A binder for this site on the TlpA family protein disulfide reductase from Saccharicrinis aurantiacus has to cover exposed aromatic and aliphatic side chains, many of them on loops, while satisfying the polar groups among them. The target sequence was: MKHLILIIFLSLFLVNSYSQQTNVKSVNINQLKARFENSNDTIFFVNFWATWCKPCVEEMPLIENIQSSFKGIPVKVLLVSLDFKSQLESRLIPFIKENYVQSEVLILDEGNPNEWIPKVDKSWSGAIPACWIYHNKQEVFHEGQVNPKIIDDLLSKSISKQ

The starting design, a 71-residue minibinder, was: MKKKKVNFGKIKEGIEELKKKNIHHLSEEELIQKIVEILIEHISSEYIEDPEEVAKMFYEEIKKYLKKEKQ

Here is the predicted structure of the unmutated complex.
């Protein structure tokens, strides 16, 4: 009995460990927006970054430590990598493993930046890090690094009415 | 407070402009140097730990493009 329970527990642990880092889905901007635009009850905190972007990596612990709820509203963090899709296996996945990245990671599959950057926000220069917060048809955009006060302000804006 | 930025849009635009030039005659080192020039124009050096390493990442993408055109 005890040995069977231990074997089942170890098997479940091994499966969970593998699944953590094999699920980097590729999205374009329309697919990314489709992930959250019909959600009414969750704040989506979408962070644009790359493994080679030093200020992006510096702030990542703060992004990953965003609480799973804000004033009773669930929060979902999406880390959208601008690394080359062709380098997913050679750079992005090793980075996720080595740095214990826990939040959901997506890789952006878009062509001309002049065409897709404005689809996120017309004021965006294309500089990273940047974040796009969505809740109940309210959108908030921030270009630049964050700190705890900025994160709180962005989340607050996303749930406030005009 | 000065915000730290990496202008991905401008870098990508510069790389696309570079691809439009006749770059087939450039050595690997010459092409990497041109990519470094693009990177440092749009990112302060403190924001990239190793500009040459990042330029090699972009070079590998351009190299795939050059092989495709050759065939």

All structures and outcomes here are unverified predictions from a model, not measurements.

The first variant carried V6N. The binder's V6, in the N-terminal loop, lay against target W52, C53, P55 and I128 and made a backbone hydrogen bond with I128. Due to V6N, the predicted interaction was undermined. The variant could not be placed reliably, perhaps because an amide gives up water for little return in such nonpolar surroundings.

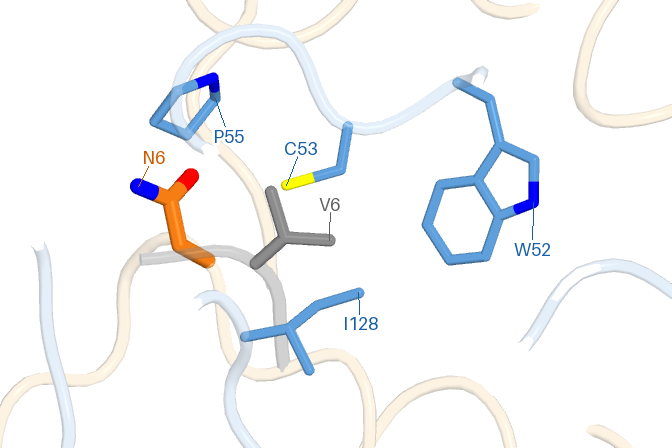
V6N beside target W52, C53, P55 and I128, with the old side chain gray, the new one orange and target residues blue. Each close-up shows one of several predicted models, with close polar atoms joined by dashes; the text counts only contacts that most of the models share.

M57I altered a helix 3 residue that touched target W52 and R91 and hydrogen-bonded through the backbone to Q87. This change was predicted to improve binding, and the variant became the current lead. Isoleucine kept those contacts and added target F84, suggesting that a compact, branched side chain fitted better. Elsewhere, binder E49 gained a salt bridge to target K54, while binder Y47 lost its backbone hydrogen bond to that lysine.

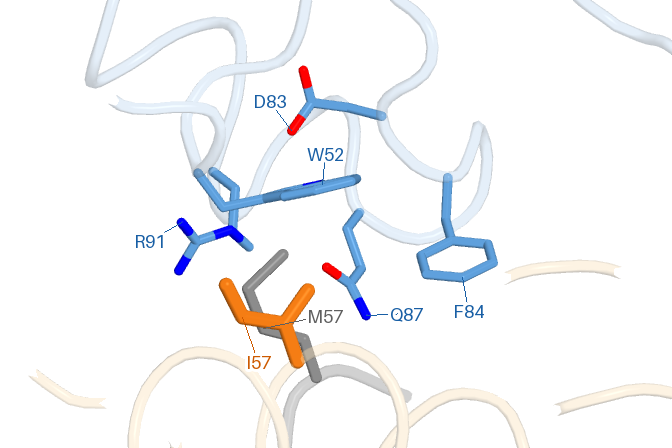
M57I with target W52, D83, F84, Q87 and R91.

Further along helix 3, E61M replaced a glutamate that rested on target F84 and hydrogen-bonded to S86 and Q87. Swapped into the current lead, it severely impaired predicted binding. No dependable pose emerged; methionine presumably could not replace the carboxylate's hydrogen bonds.

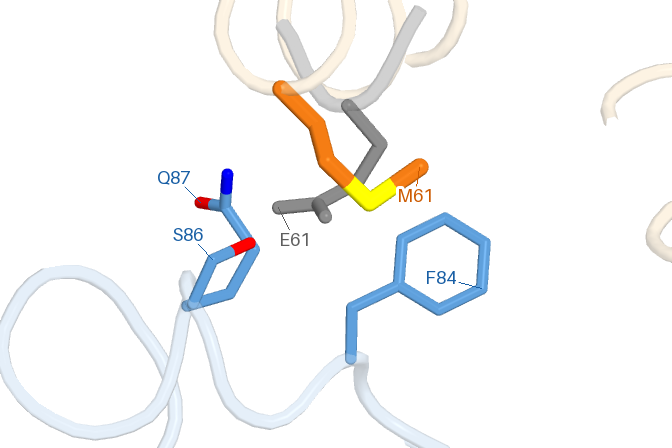
E61M with target F84, S86 and Q87.

E61F put an aromatic ring in place of the same glutamate. This variant was predicted to bind worse, though the loss was smaller than with methionine. Its placement was uncertain, and any benefit from a ring near target F84 apparently fell short of the lost polar contacts.

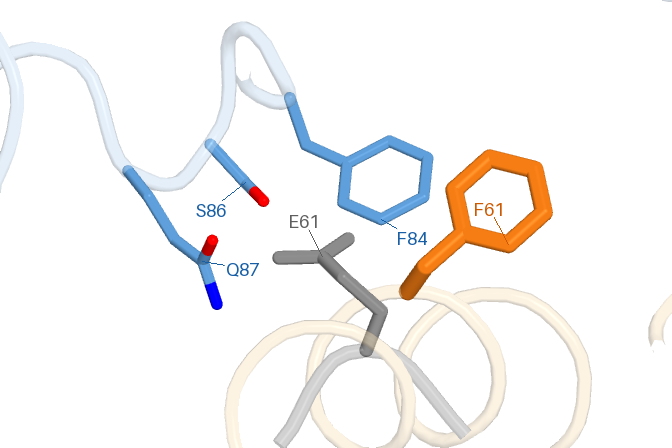
E61F with target F84, S86 and Q87.

F8L changed a helix 1 residue that sat among target W52, L82, W116 and I128, its backbone hydrogen-bonded to G126. With F8L, binding was expected to be poorer. The model settled on no clear arrangement. Leucine is hydrophobic, but may lack the reach and flat face needed beside the tryptophans.

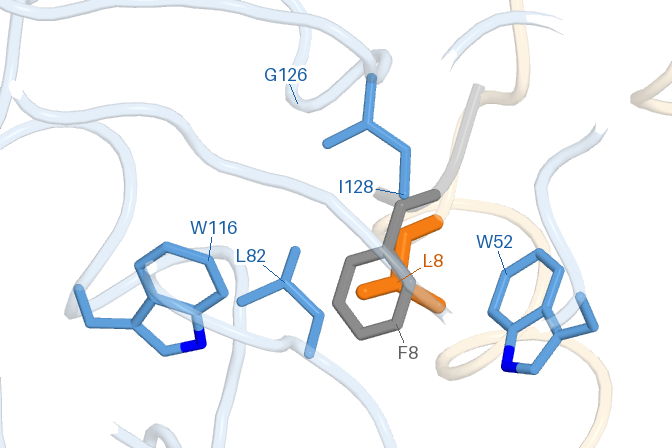
F8L with target W52, L82, W116, G126 and I128.

Y47K replaced a binder loop tyrosine that leaned on target P55 in the current lead. Should the binder carry it, affinity was expected to fall steeply. The pose became unreliable, plausibly because the proline lost an aromatic partner and a positive charge arrived near target K54.

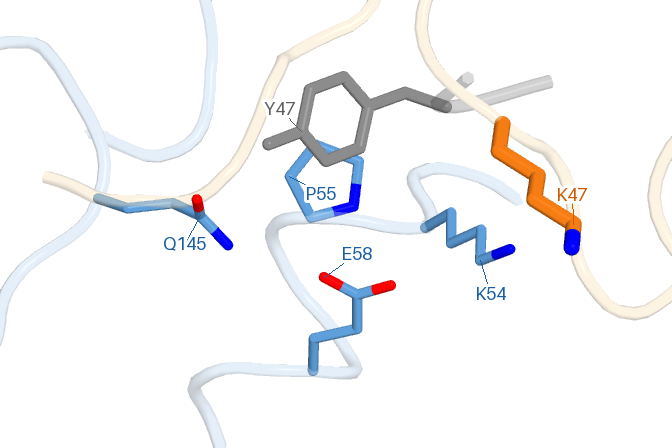
Y47K, laid onto the earlier design's pose, with target K54, P55, E58 and Q145.

In the same loop, E49R reversed the charge of the glutamate that lay against target K54 and formed a salt bridge with it. The modelled interaction was weakened as a result, with no trustworthy pose. An attraction had probably become a repulsion.

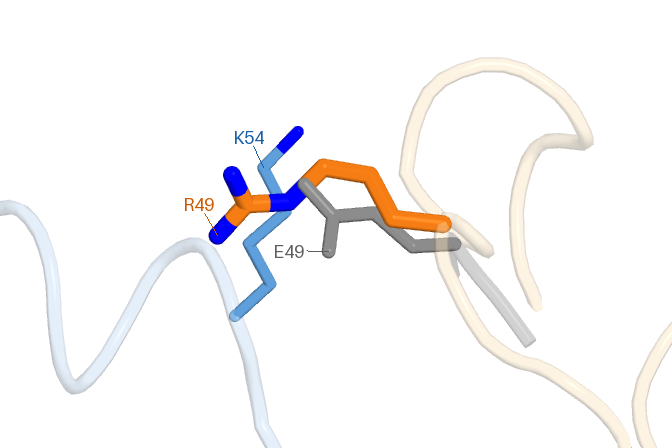
E49R with target K54.

F8N put a small amide in place of the binder ring nestled among target W52, L82, W116 and I128. It was predicted to impair binding. The model could not position this variant with confidence; asparagine would likely leave the hydrophobic pocket underfilled.

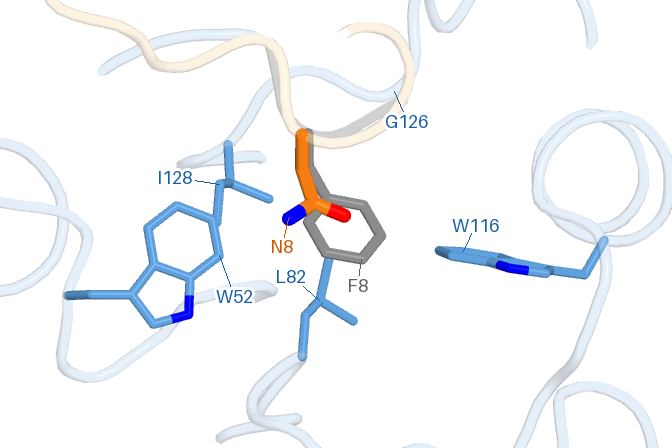
F8N with target W52, L82, W116, G126 and I128.

N7H changed the neighboring binder loop residue, which touched target A127. Introduced into the current lead, it left predicted binding about the same and was not kept. Histidine also touched A127, so this contact seemed undemanding about the side chain.

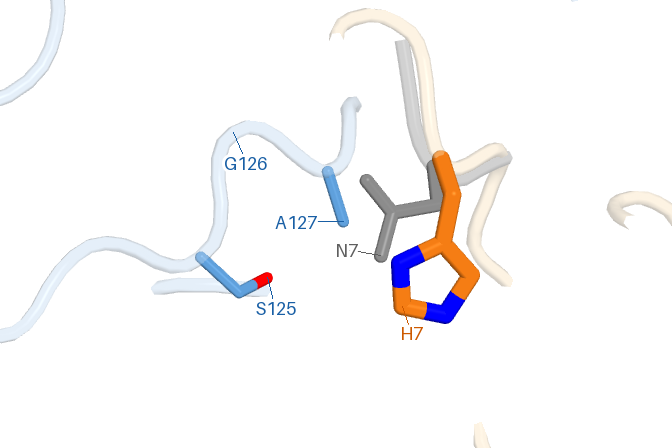
N7H with target S125, G126 and A127.

I57F enlarged the binder isoleucine that met target W52, F84 and R91. The I57F variant was predicted to bind much worse, and its pose was poorly defined. A space that accepted methionine and favored isoleucine was probably too tight for a rigid ring.

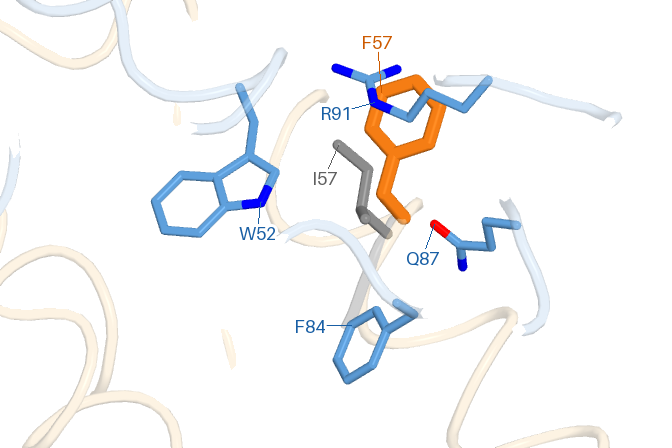
I57F with target W52, F84, Q87 and R91.

E61L substituted a branched hydrocarbon for the binder glutamate spanning target F84, S86 and Q87. With this change, binding was expected to be far poorer. No reliable complex resulted, again suggesting that nonpolar contact could not stand in for the hydrogen bonds.

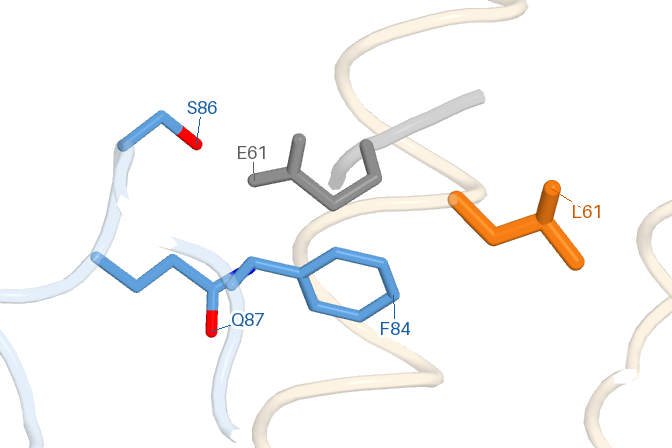
E61L, laid onto the earlier design's pose, with target F84, S86 and Q87.

K3N removed a charge near the binder's N-terminus, at a residue with no persistent target contact. Affinity was expected to rise, and this variant became the current lead, retaining M57I. The asparagine made no lasting contact either, although binder K4 gained one with target Q145 and binder V6 stopped nestling against I128. These shifts did not readily explain the gain.

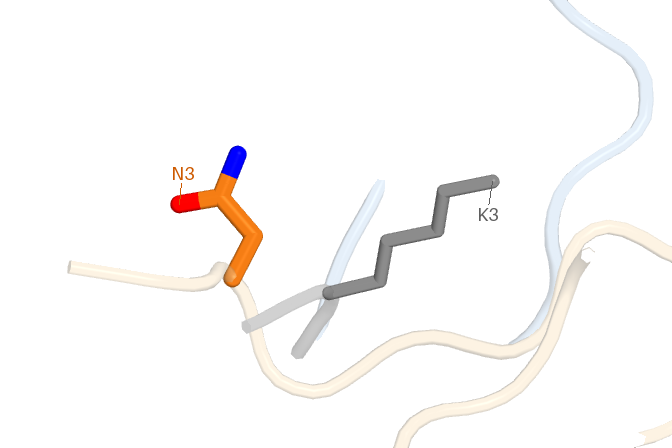
K3N, with the old binder laid onto the new pose and no target residue close enough to draw.

E61Q exchanged the binder carboxylate bonded to target S86 and Q87 for an amide of nearly the same shape. Due to E61Q, the predicted interaction was badly undermined, leaving the pose uncertain. Since glutamine can still hydrogen-bond, the charge or the paired acceptor oxygens probably mattered.

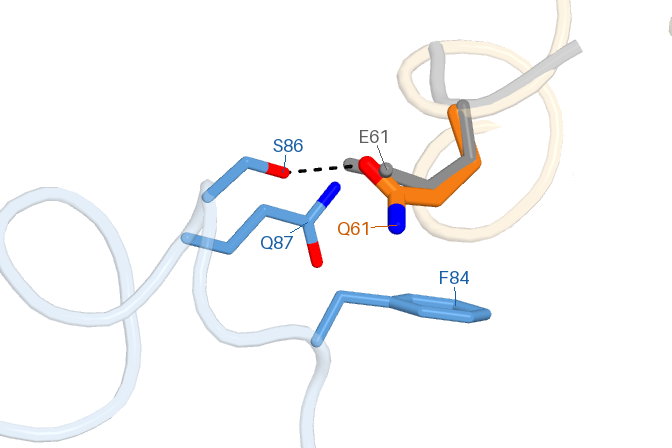
E61Q with target F84, S86 and Q87.

E61S shortened that same glutamate to a small, hydroxyl-bearing residue. It greatly impaired computed binding, and gave no credible pose. Serine lacked the charge and was likely too short to reach its target partners.

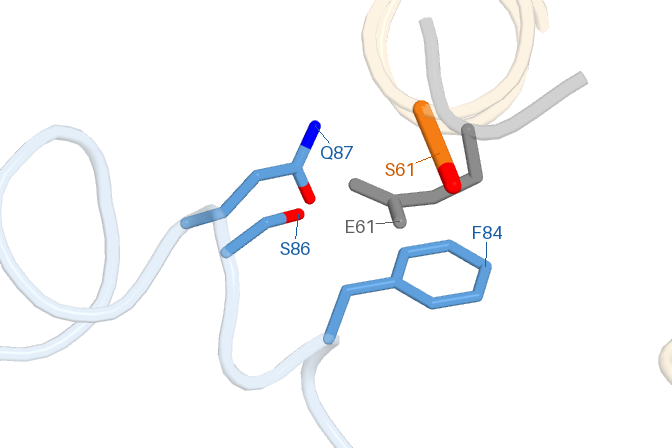
E61S with target F84, S86 and Q87.

F8Y added a hydroxyl to the binder ring set among target W52, L82, W116 and I128. Swapped into the current lead, it strongly boosted predicted binding and was carried forward. Tyrosine kept all those partners and the backbone bond to G126, while binder V6 regained its side-chain contact with I128. Together with leucine and asparagine, this pointed to a pocket that prefers an aromatic ring. No new hydrogen bond appeared, however, so the size of the gain over phenylalanine remained unexplained.

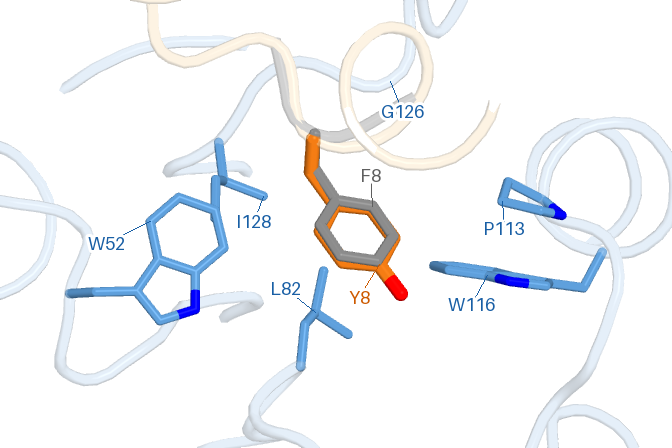
F8Y with target W52, L82, P113, W116, G126 and I128.

K4Y replaced a binder loop lysine that by then only grazed target Q145. This variant was predicted to bind far worse. The tyrosine lay against target A127 instead, which may reflect a disturbed N-terminal loop, though the contacts alone did not account for so large a loss.

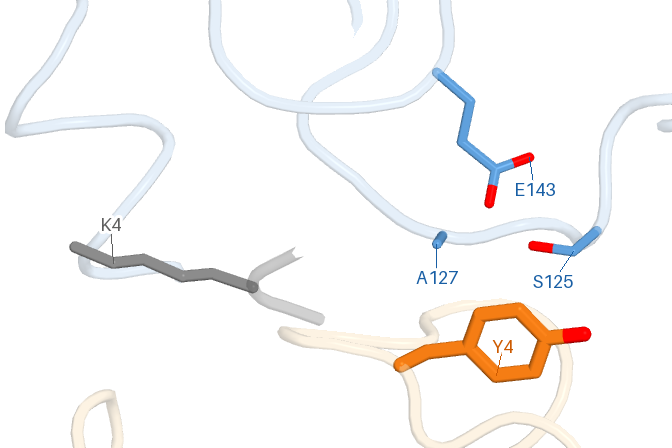
K4Y, with the old binder laid onto the new pose, beside target S125, A127 and E143.

The best design overall was K3N/F8Y/M57I, which had a confidently modelled interface and was predicted to bind far better than the start. Its sequence was: MKNKKVNYGKIKEGIEELKKKNIHHLSEEELIQKIVEILIEHISSEYIEDPEEVAKIFYEEIKKYLKKEKQ

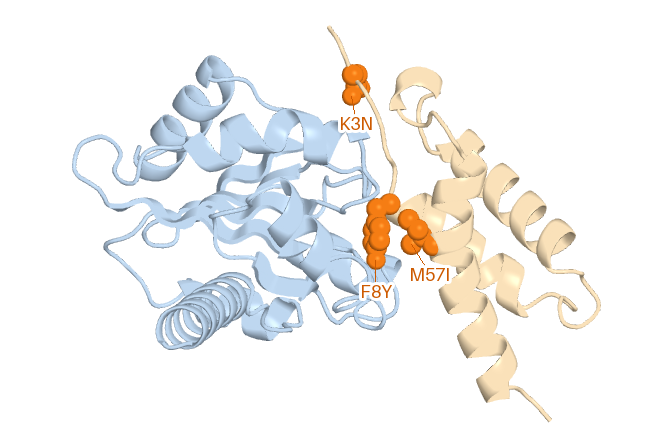
The final complex, with the target pale blue, the binder pale orange and the side chains that differ from the start as orange spheres.

The predictions favored a binder that surrounded target W52 with well-fitted nonpolar side chains: valine at binder position 6, an aromatic ring at 8, preferably tyrosine, and isoleucine at 57. Binder I11, V54 and F58 completed that cluster but were not varied, and backbone hydrogen bonds to target G126 and I128 held the stretch from 6 to 9. Around this core, the predictions favored glutamate at 61 for target S86 and Q87, glutamate at 49 for target K54, and tyrosine at 47 against target P55. Position 7 tolerated histidine, and asparagine was preferred to lysine at 3 for unclear reasons. The predictions disfavored an amide at 6, smaller nonaromatic residues at 8, a ring at 57 or 4, positive charge at 47 or 49, and every replacement tried for the carboxylate at 61.